# Antibody substitutions against a Marinomonas phage tail assembly protein

The target is a phage tail assembly protein from Marinomonas: MSKELLKEKEVALSDGRIVKVRKPKLRDIRIHFSEPNLEERQIAIVGTLAQMTVDELDALDYDDFILLKDTAESFLSSTGAVA

The starting antibody Fv, with VH and VL each numbered sequentially: VH: EVQLVQSGAEVKKPGASVKVSCKASGYTFTDYYIYWVRQAPGQGLEWIGEIDPFDDDTNFNEKFKSRATLTVDTSTSTAYLELSSLRSEDTAVYYCARIIFEEYWGQGTLVTVSS VL: DIQMTQSPSSLSASVGDRVTITCKASQNYLVPVAWFQQKPGKAPKGLIRSTSILESGVPSRFSGSGSGTDFTLTISSLQPEDFATYYCQQLNANSITFGQGTKVEIK

Predicted structure:
């Protein structure tokens, strides 16, 4: 299979912005373990990976947020596993 | 117990390079980033950069990006900072640290840059 | 481009006083704060991680709180050994930002 060289992916948002989403590392997940609400934790993780403030996250169209989240998750599916 | 033990003090001339080592023990070396921070005399803490020992991924403060090299040796659980083109303003105590989770700091390495 | 601003830059207090140090992030990335103590000539020592979790061996008189951009370190009853400089720290994306430090002097 091709080498996994990507450490980030670019995402075009509906407003025309290009956002870089970094490949998740354990650090990116663990820094948010103190947030007990799973949905809020996921939002914070996406923010970390996309380098977005809470105000930027809250202003996203929901479809754009989902696109960022799916892009982050796409790094984890490179082995062909489906959960 | 977690320990980060650094190499001894260095005296360098302007234009030289220095390589500081940081040997980690008491935890799984590849599970945590190693951060490098310096403190000039009488000053606060200044982040230099970080390395993930798992895959050698690095991030740098832009101020140091052109002169700093971070490496690890996972077989000895040792991280290295190399800083080139030294100037007198690089005189500082250099620390390695594990600071995002359960913070641990090395004892510091004084690097003195003088003619 | 994140700045962490501590207040005050220095303070003097008596043994037994309640001391509060604040740390303000210039932007909210939903990232918690760590606090550490540094005594002259010594390496920094971790006090608080994840905004409010005490590091192992840290006395219970230390506590951390806050959210968003506003964080506090509190010493409920200042002791003579608490003379030190205190720093807040935050991971912002792929960079570390430190506050400028707060020097605590015991009267």
């Amino acid at each position: 299979m091709s080498k996994e060289l990507l450490k980030e992916k670019e995402v075009a948002l509906s407003d025309g912005r290009i956002v870089k989403v970094r490949k998740p590392k354990l650090r990116d997940i663990r820094i948010h373990f103190s947030e007990p609400n799973l949905e809020e934790r996921q939002i914070a993780i996406v923010g970390t990976l996309a380098q977005m403030t809470v105000d930027e996250l809250d202003a996203l169209d929901y479809d754009d947020f989902i696109l960022l989240k799916d892009t982050a998750e796409s790094f984890l599916s490179s082995t062909g596993a489906v959960a | 117990e977690v320990q980060l033990v650094q190499s001894g003090a260095e005296v360098k001339k302007p234009g030289a390079s220095v390589k500081v080592s940081c040997k980690a023990s008491g935890y799984t070396f590849t599970d945590y980033y190693i951060y490098w921070v310096r403190q000039a005399p009488g000053q606060g803490l200044e982040w230099i950069g970080e390395i993930d020992p798992f895959d050698d991924d690095t991030n740098f403060n832009e101020k140091f990006k052109s002169r700093a090299t971070l490496t690890v040796d996972t077989s000895t659980s040792t991280a290295y900072l190399e800083l080139s083109s030294l100037r007198s303003e690089d005189t500082a105590v250099y620390y390695c640290a594990r600071i995002i989770f359960e913070e641990y700091w090395g004892q510091g390495t004084l690097v003195t840059v003088s003619s | 481009d994140i700045q962490m601003t501590q207040s005050p830059s220095s303070l003097s207090a008596s043994v037994g006083d309640r001391v509060t140090i604040t740390c303000k992030a210039s932007q909210n990335y939903l990232v918690p704060v760590a606090w550490f103590q540094q005594k002259p000539g010594k390496a920094p020592k971790g006090l608080i991680r994840s905004t409010s979790i005490l590091e192992s061996g840290v006395p219970s008189r230390f506590s951390g709180s806050g959210s968003g951009t506003d964080f506090t370190l509190t010493i409920s009853s200042l002791q003579p050994e608490d003379f030190a400089t205190y720093y807040c720290q935050q991971l912002n994306a792929n960079s570390i930002t430190f506050g400028q430090g707060t020097k605590v002097e015991i009267k």

Every structure here is computed, and every statement about binding is a prediction drawn from those modelled interfaces rather than a measurement.

Design 1. The substitution is VH Y35S in CDR-H1, where the tyrosine hydrogen-bonds to R27 on a target helix. The change is predicted to improve binding, and it gives the new working design. Serine is much shorter and makes no steady contact with the target, so the lost hydrogen bond does not explain the gain. One possibility is that removing the ring leaves target R27 more room to settle among its other partners, including the carboxylate of VH E50.

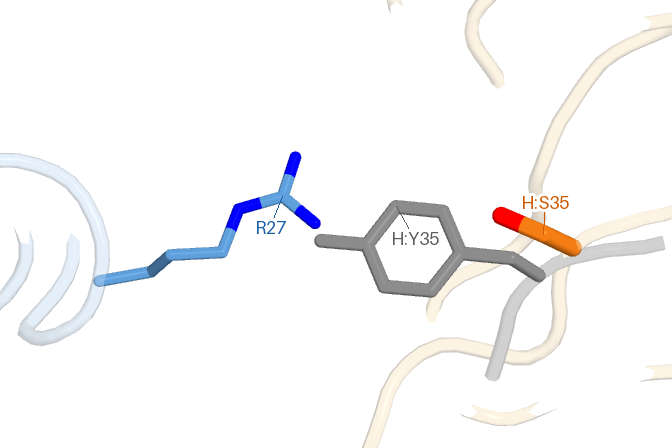
VH Y35S beside target R27, with the old side chain in gray, the new one in orange and the target in blue. Throughout, dashed lines are the polar contacts of just the one model drawn; some don't hold up in repeat predictions, and the text doesn't count them.

Design 2. VL L30A in CDR-L1 is paired with VL N94E in CDR-L3. In the working design, the leucine rests against target A44 and V54 while its backbone hydrogen-bonds to target H32, and the asparagine lies against target R22 and hydrogen-bonds to it. Predicted affinity is essentially unchanged, and neither substitution is kept. Alanine preserves the backbone bond but gives up the hydrophobic contacts. Glutamate forms a salt bridge with target R22 and a hydrogen bond to target Q51. A loss at one site may offset a gain at the other, or both may matter little.

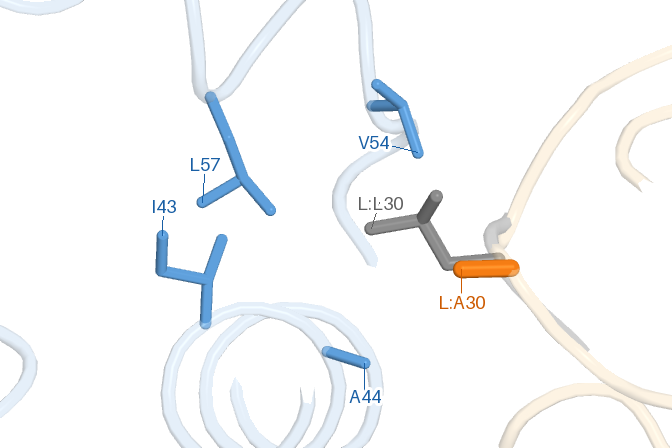
VL L30A with target I43, A44, V54 and L57.

Design 3. This design combines VH Y33H in CDR-H1 with VL N94E. The tyrosine lies against target K25 and R27 and hydrogen-bonds to K25, while the asparagine bonds to target R22. The result is expected to be a weaker binder, so the working design stands. Histidine touches only target R27, and the glutamate again pairs with target R22. Nearby contacts also shift: VH F101 loses target R27 and I31, VH E50 settles against R27, and VH Y32 and I100 pick up target R30. This rearrangement may be the cost, but it cannot be assigned to either substitution alone.

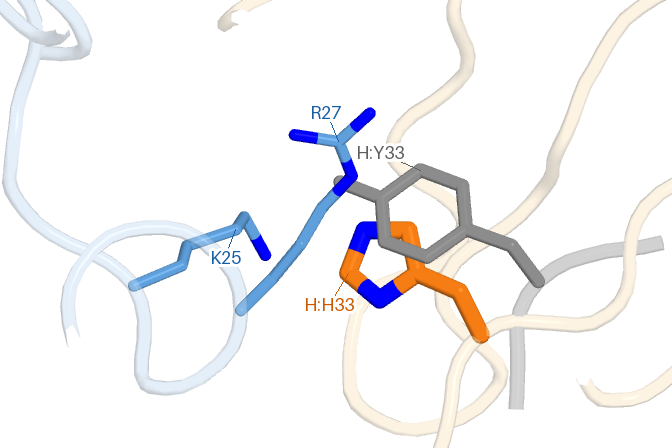
VH Y33H with target K25 and R27.

Design 4. Neighbouring CDR-L3 positions change through VL A93G and VL N94M. The alanine touches target Q51, and the asparagine hydrogen-bonds to R22 on a target strand. Together the substitutions are predicted to be advantageous, and both join VH Y35S in the working design. Glycine only grazes target R22, R27, T48 and Q51, while methionine lies against R22 without a hydrogen bond. Glycine may let the loop fit more closely, and methionine may suit the hydrocarbon stem of the arginine. Their separate contributions are unknown.

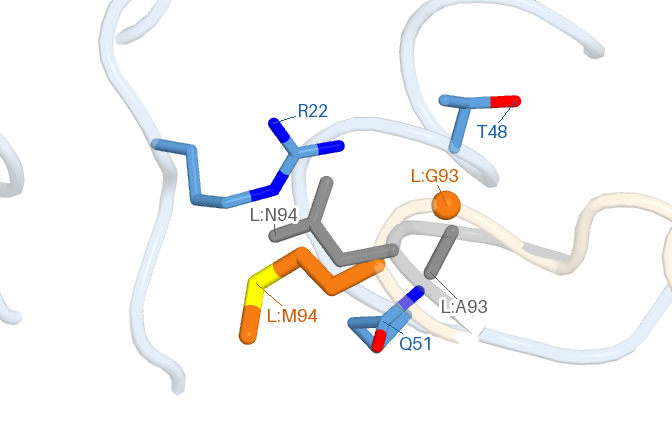
VL A93G and N94M with target R22, T48 and Q51.

Design 5. VL Y29L and VL L30I are made together in CDR-L1. The tyrosine covers the target loop of Q51, M52 and T53, and the leucine contacts target A44 and V54, with its backbone bonded to target H32. Predicted affinity is far lower, and the pair is dropped. The new VL L29 only brushes target T53. VL I30 moves onto the loop the tyrosine covered, abandoning the old contacts of position 30, and VL Q27 loses target T53. CDR-L1 appears to have slipped out of register, which suggests that hydrophobic character alone is not enough to seat it.

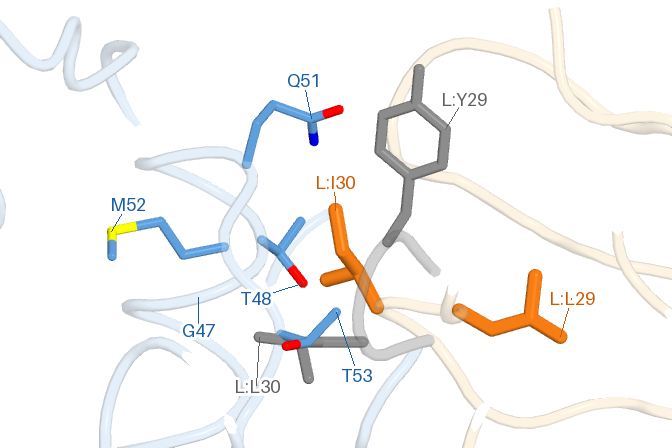
VL Y29L and L30I with target G47, T48, Q51, M52 and T53, the old binder overlaid on the new pose.

Design 6. VH Y33H is now made alone, replacing the tyrosine that bonds to target K25 and lies against K25 and R27. It is predicted to be tolerated but brings no gain, so the tyrosine stays. Histidine keeps the R27 contact and loses K25. That lysine has salt bridges to VH D52, D55 and D57 in the working design, which may make the tyrosine's bond dispensable. The decline in design 3 may therefore have depended on the different CDR-L3 residues present there.

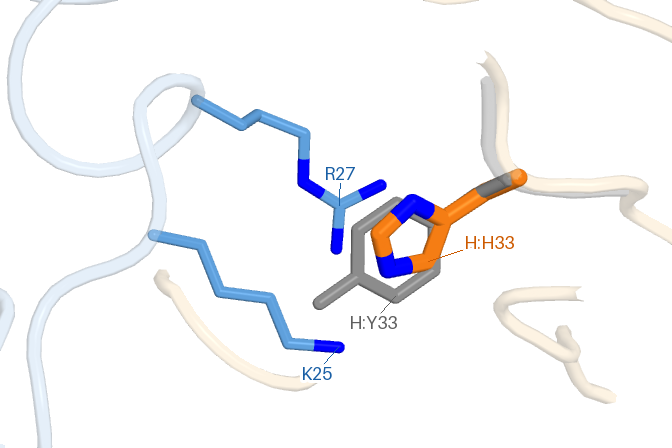
VH Y33H with target K25 and R27.

Design 7. VL Y29D accompanies VL G93M. The tyrosine spans target Q51, M52 and T53, and the glycine sits at the edge of contact with target R22, R27, T48 and Q51. The combination is predicted to be severely damaging and is not carried forward. Aspartate hardly reaches target T53, methionine takes over the Q51 to T53 loop, and VL L30 gains target I43. As in design 5, another side chain covering that loop seems unable to stand in for the tyrosine.

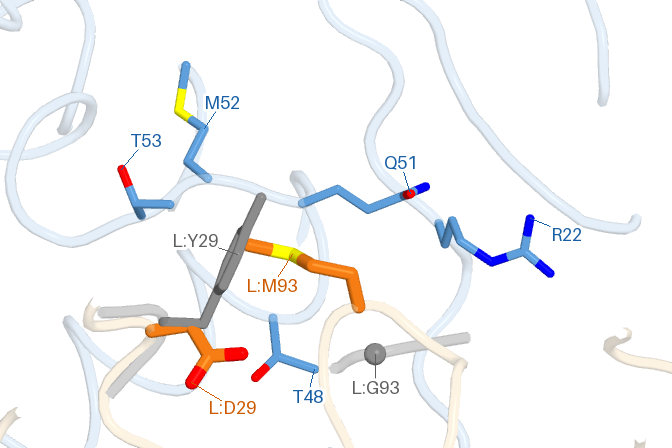
VL Y29D and G93M with target R22, T48, Q51, M52 and T53.

Design 8. VH D31E lengthens an acidic CDR-H1 residue that has no steady contact with the target. The substitution is predicted to be harmless, with no benefit, and the working design is unchanged. Glutamate makes no steady contact either. Keeping the same charge at a position outside the interface probably leaves the target's surroundings much as they were.

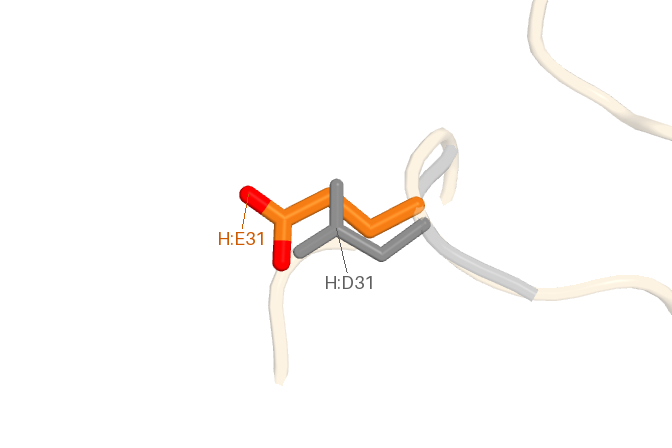
VH D31E, with no target residue close enough to be drawn.

Design 9. VL Y29D is made by itself, removing the ring that lies across target Q51, M52 and T53. This is predicted to impair binding greatly, and the tyrosine is retained. Aspartate makes only glancing contact with target M52 and T53. A short, charged side chain is probably a poor substitute for a broad ring on this uncharged stretch. The substitution is enough by itself to produce a large decline, so design 7 says little about methionine at VL 93.

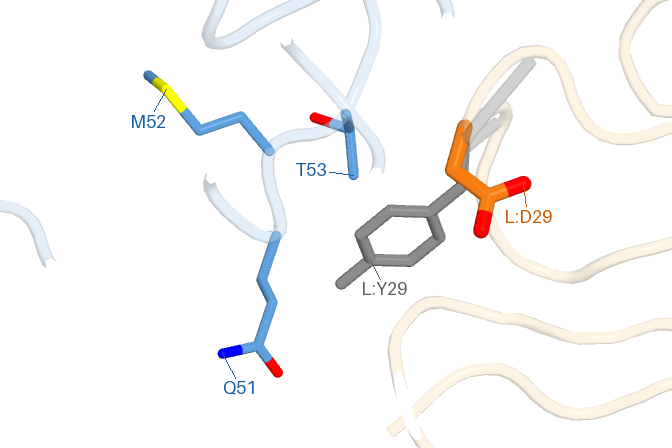
VL Y29D with target Q51, M52 and T53.

Design 10. Tryptophan enters both chains, as VH D57W in CDR-H2 and VL L91W in CDR-L3. The aspartate forms a salt bridge with target K25, and the leucine rests on target R27 and I31. Predicted affinity stays about level, and neither is adopted. VH W57 only skims target K7, R22 and R27, whereas VL W91 keeps the leucine's contacts. VL P32 gains target I31, and the VL G93 backbone bonds to target R22. Meanwhile VH Y33 loses its bond to target K25, VH I100 leaves target R27, and VL M94 leaves target R22. These gains and losses may roughly cancel.

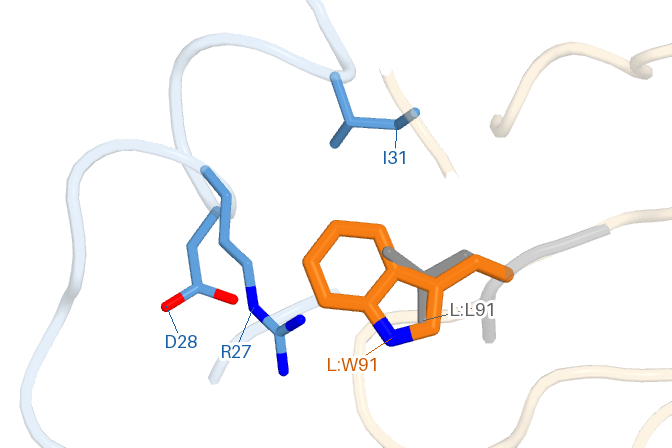
VL L91W with target R27, D28 and I31.

Design 11. VL S50D in CDR-L2 is combined with VL G93Q. The serine lies just within reach of target S34, and the glycine is loosely bordered by target R22, R27, T48 and Q51. This design is expected to be a much weaker binder and is set aside. Aspartate now contacts target S34 and glutamine contacts target R22 and T48, but VL L91 loses target I31. A long side chain at VL 93 may push CDR-L3 off that hydrophobic residue, although the added charge at VL 50 could also be responsible.

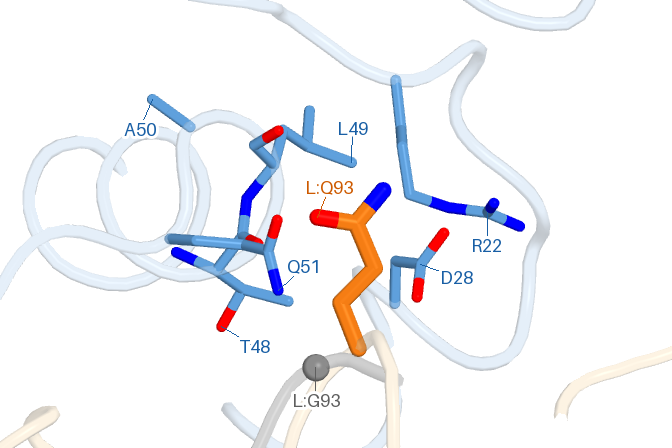
VL G93Q with target R22, D28, T48, L49, A50 and Q51.

Design 12. The substitutions are VL Y29K and VL L91I. The tyrosine covers target Q51 to T53, and the leucine contacts target R27 and I31. The pair is predicted to be very harmful, leaving the working design as it was. Lysine holds only target T53, and isoleucine is left with marginal contact to R27 and I31. The flexible lysine lacks a flat face, and isoleucine branches closer to the backbone than leucine does, so both may fit less well.

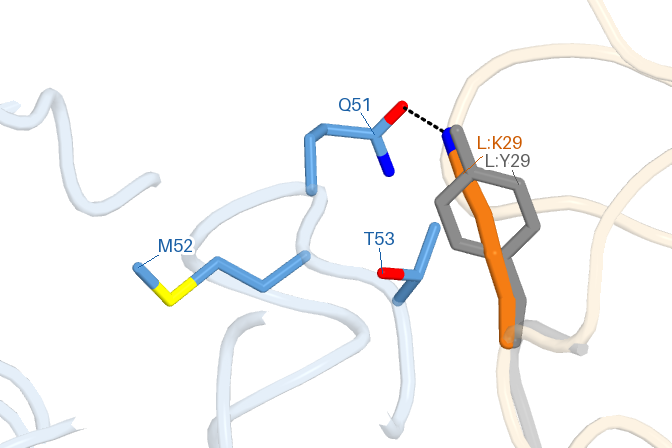
VL Y29K with target Q51, M52 and T53.

Design 13. VL N28R is made with VL Y29W. The asparagine touches target V54 and shares a backbone-to-backbone hydrogen bond with it, beside the tyrosine on target Q51, M52 and T53. Predicted affinity is much lower, and both are discarded. Yet arginine and tryptophan keep all these contacts, and VL L30 adds target I43, so the contacts do not explain the result. The larger ring may fit poorly or the arginine may be unfavorable, but an aromatic residue at VL 29 is no guarantee.

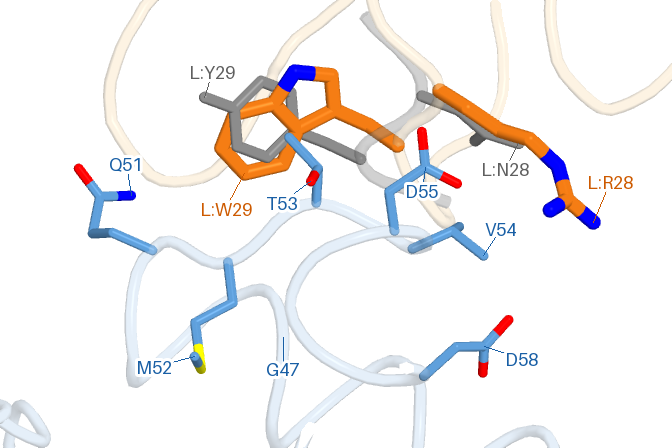
VL N28R and Y29W with target G47, Q51, M52, T53, V54, D55 and D58.

Design 14. VL V31P replaces a CDR-L1 valine that has only light contact with target I31, H32 and T48. The change is predicted to impair binding severely, so valine remains. Proline just grazes target H32, and the neighbouring VL L30 loses its backbone hydrogen bond to that histidine. Proline restricts backbone angles and lacks an amide hydrogen, so it probably distorts the loop. A residue with little direct contact can still matter by positioning its neighbours.

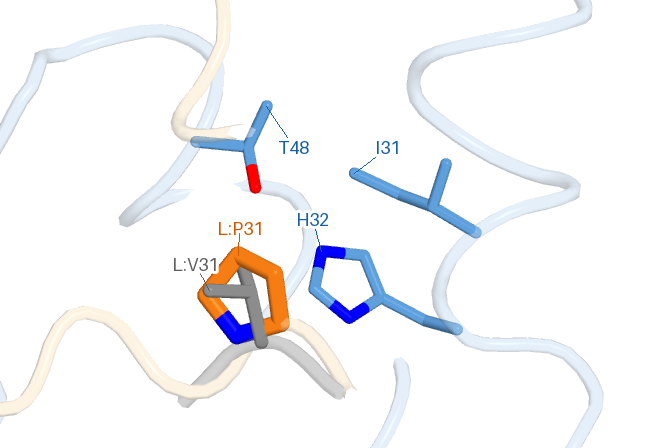
VL V31P with target I31, H32 and T48.

Design 15. VL Y29V puts a small branched side chain in place of the ring on target Q51, M52 and T53. The substitution is predicted to be highly damaging and is not kept. Valine leaves that loop and only brushes target V54. The backbone bonds from VL N28 to target V54 and from VL L30 to target H32 both disappear, as does the packing of VH Y33 against target K25. VL Q27 gains a hydrogen bond to target T53, VL L30 meets target G47, and VL V31 meets target I31, apparently without compensating. The tyrosine seems to hold the whole of CDR-L1 in place.

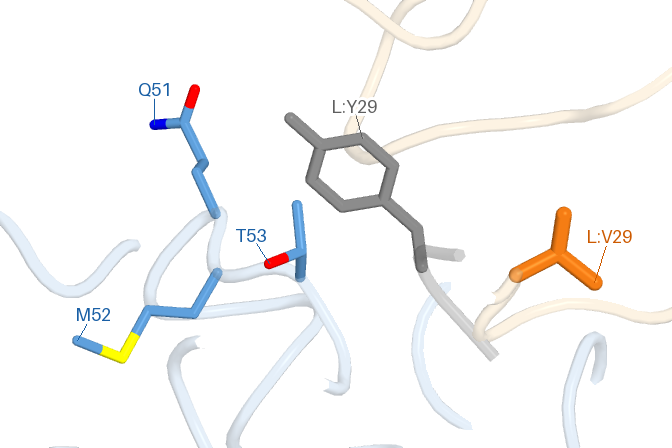
VL Y29V with target Q51, M52 and T53.

The best design overall is design 4, carrying VH Y35S, VL A93G and VL N94M. Its interface is modelled with confidence, and its predicted affinity is far higher than that of the starting antibody.

Its sequence is: VH: EVQLVQSGAEVKKPGASVKVSCKASGYTFTDYYISWVRQAPGQGLEWIGEIDPFDDDTNFNEKFKSRATLTVDTSTSTAYLELSSLRSEDTAVYYCARIIFEEYWGQGTLVTVSS VL: DIQMTQSPSSLSASVGDRVTITCKASQNYLVPVAWFQQKPGKAPKGLIRSTSILESGVPSRFSGSGSGTDFTLTISSLQPEDFATYYCQQLNGMSITFGQGTKVEIK

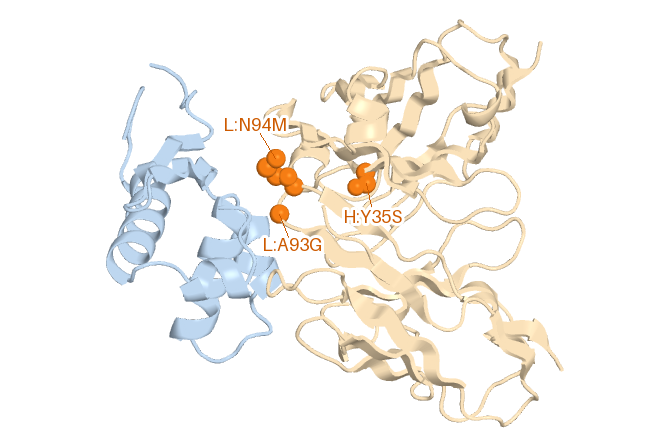
The whole final complex, with the target in pale blue, the binder in pale orange and side chains that differ from the start as orange spheres.

The predictions favor, above all, tyrosine at VL 29 across target Q51, M52 and T53. Every design that replaces it is expected to bind far more weakly, with aspartate and valine each sufficient alone. They also favor a CDR-L1 shape that preserves the backbone bonds from VL N28 to target V54 and from VL L30 to target H32, which argues for valine over proline at VL 31.

On the target's basic face, the favored design meets K25 with the acidic VH D52, D55 and D57, and R27 with VH E50. VH Y33, I100 and F101 and VL L91 supply aromatic and hydrophobic surface around target R27, with F101 and L91 also reaching target I31. The Y33 hydrogen bond and the D57 salt bridge appear dispensable in the settings tried.

The predictions prefer a small serine to tyrosine at VH 35, and the pairing of VL G93 with VL M94 beside target R22. Long side chains at VL 93, aspartate at VL 50, arginine at VL 28 and isoleucine at VL 30 or 91 deserve caution, although each appears only alongside another substitution. Extra contacts are not reliably rewarded here, and the predictions favor keeping the light-chain loops seated on the target.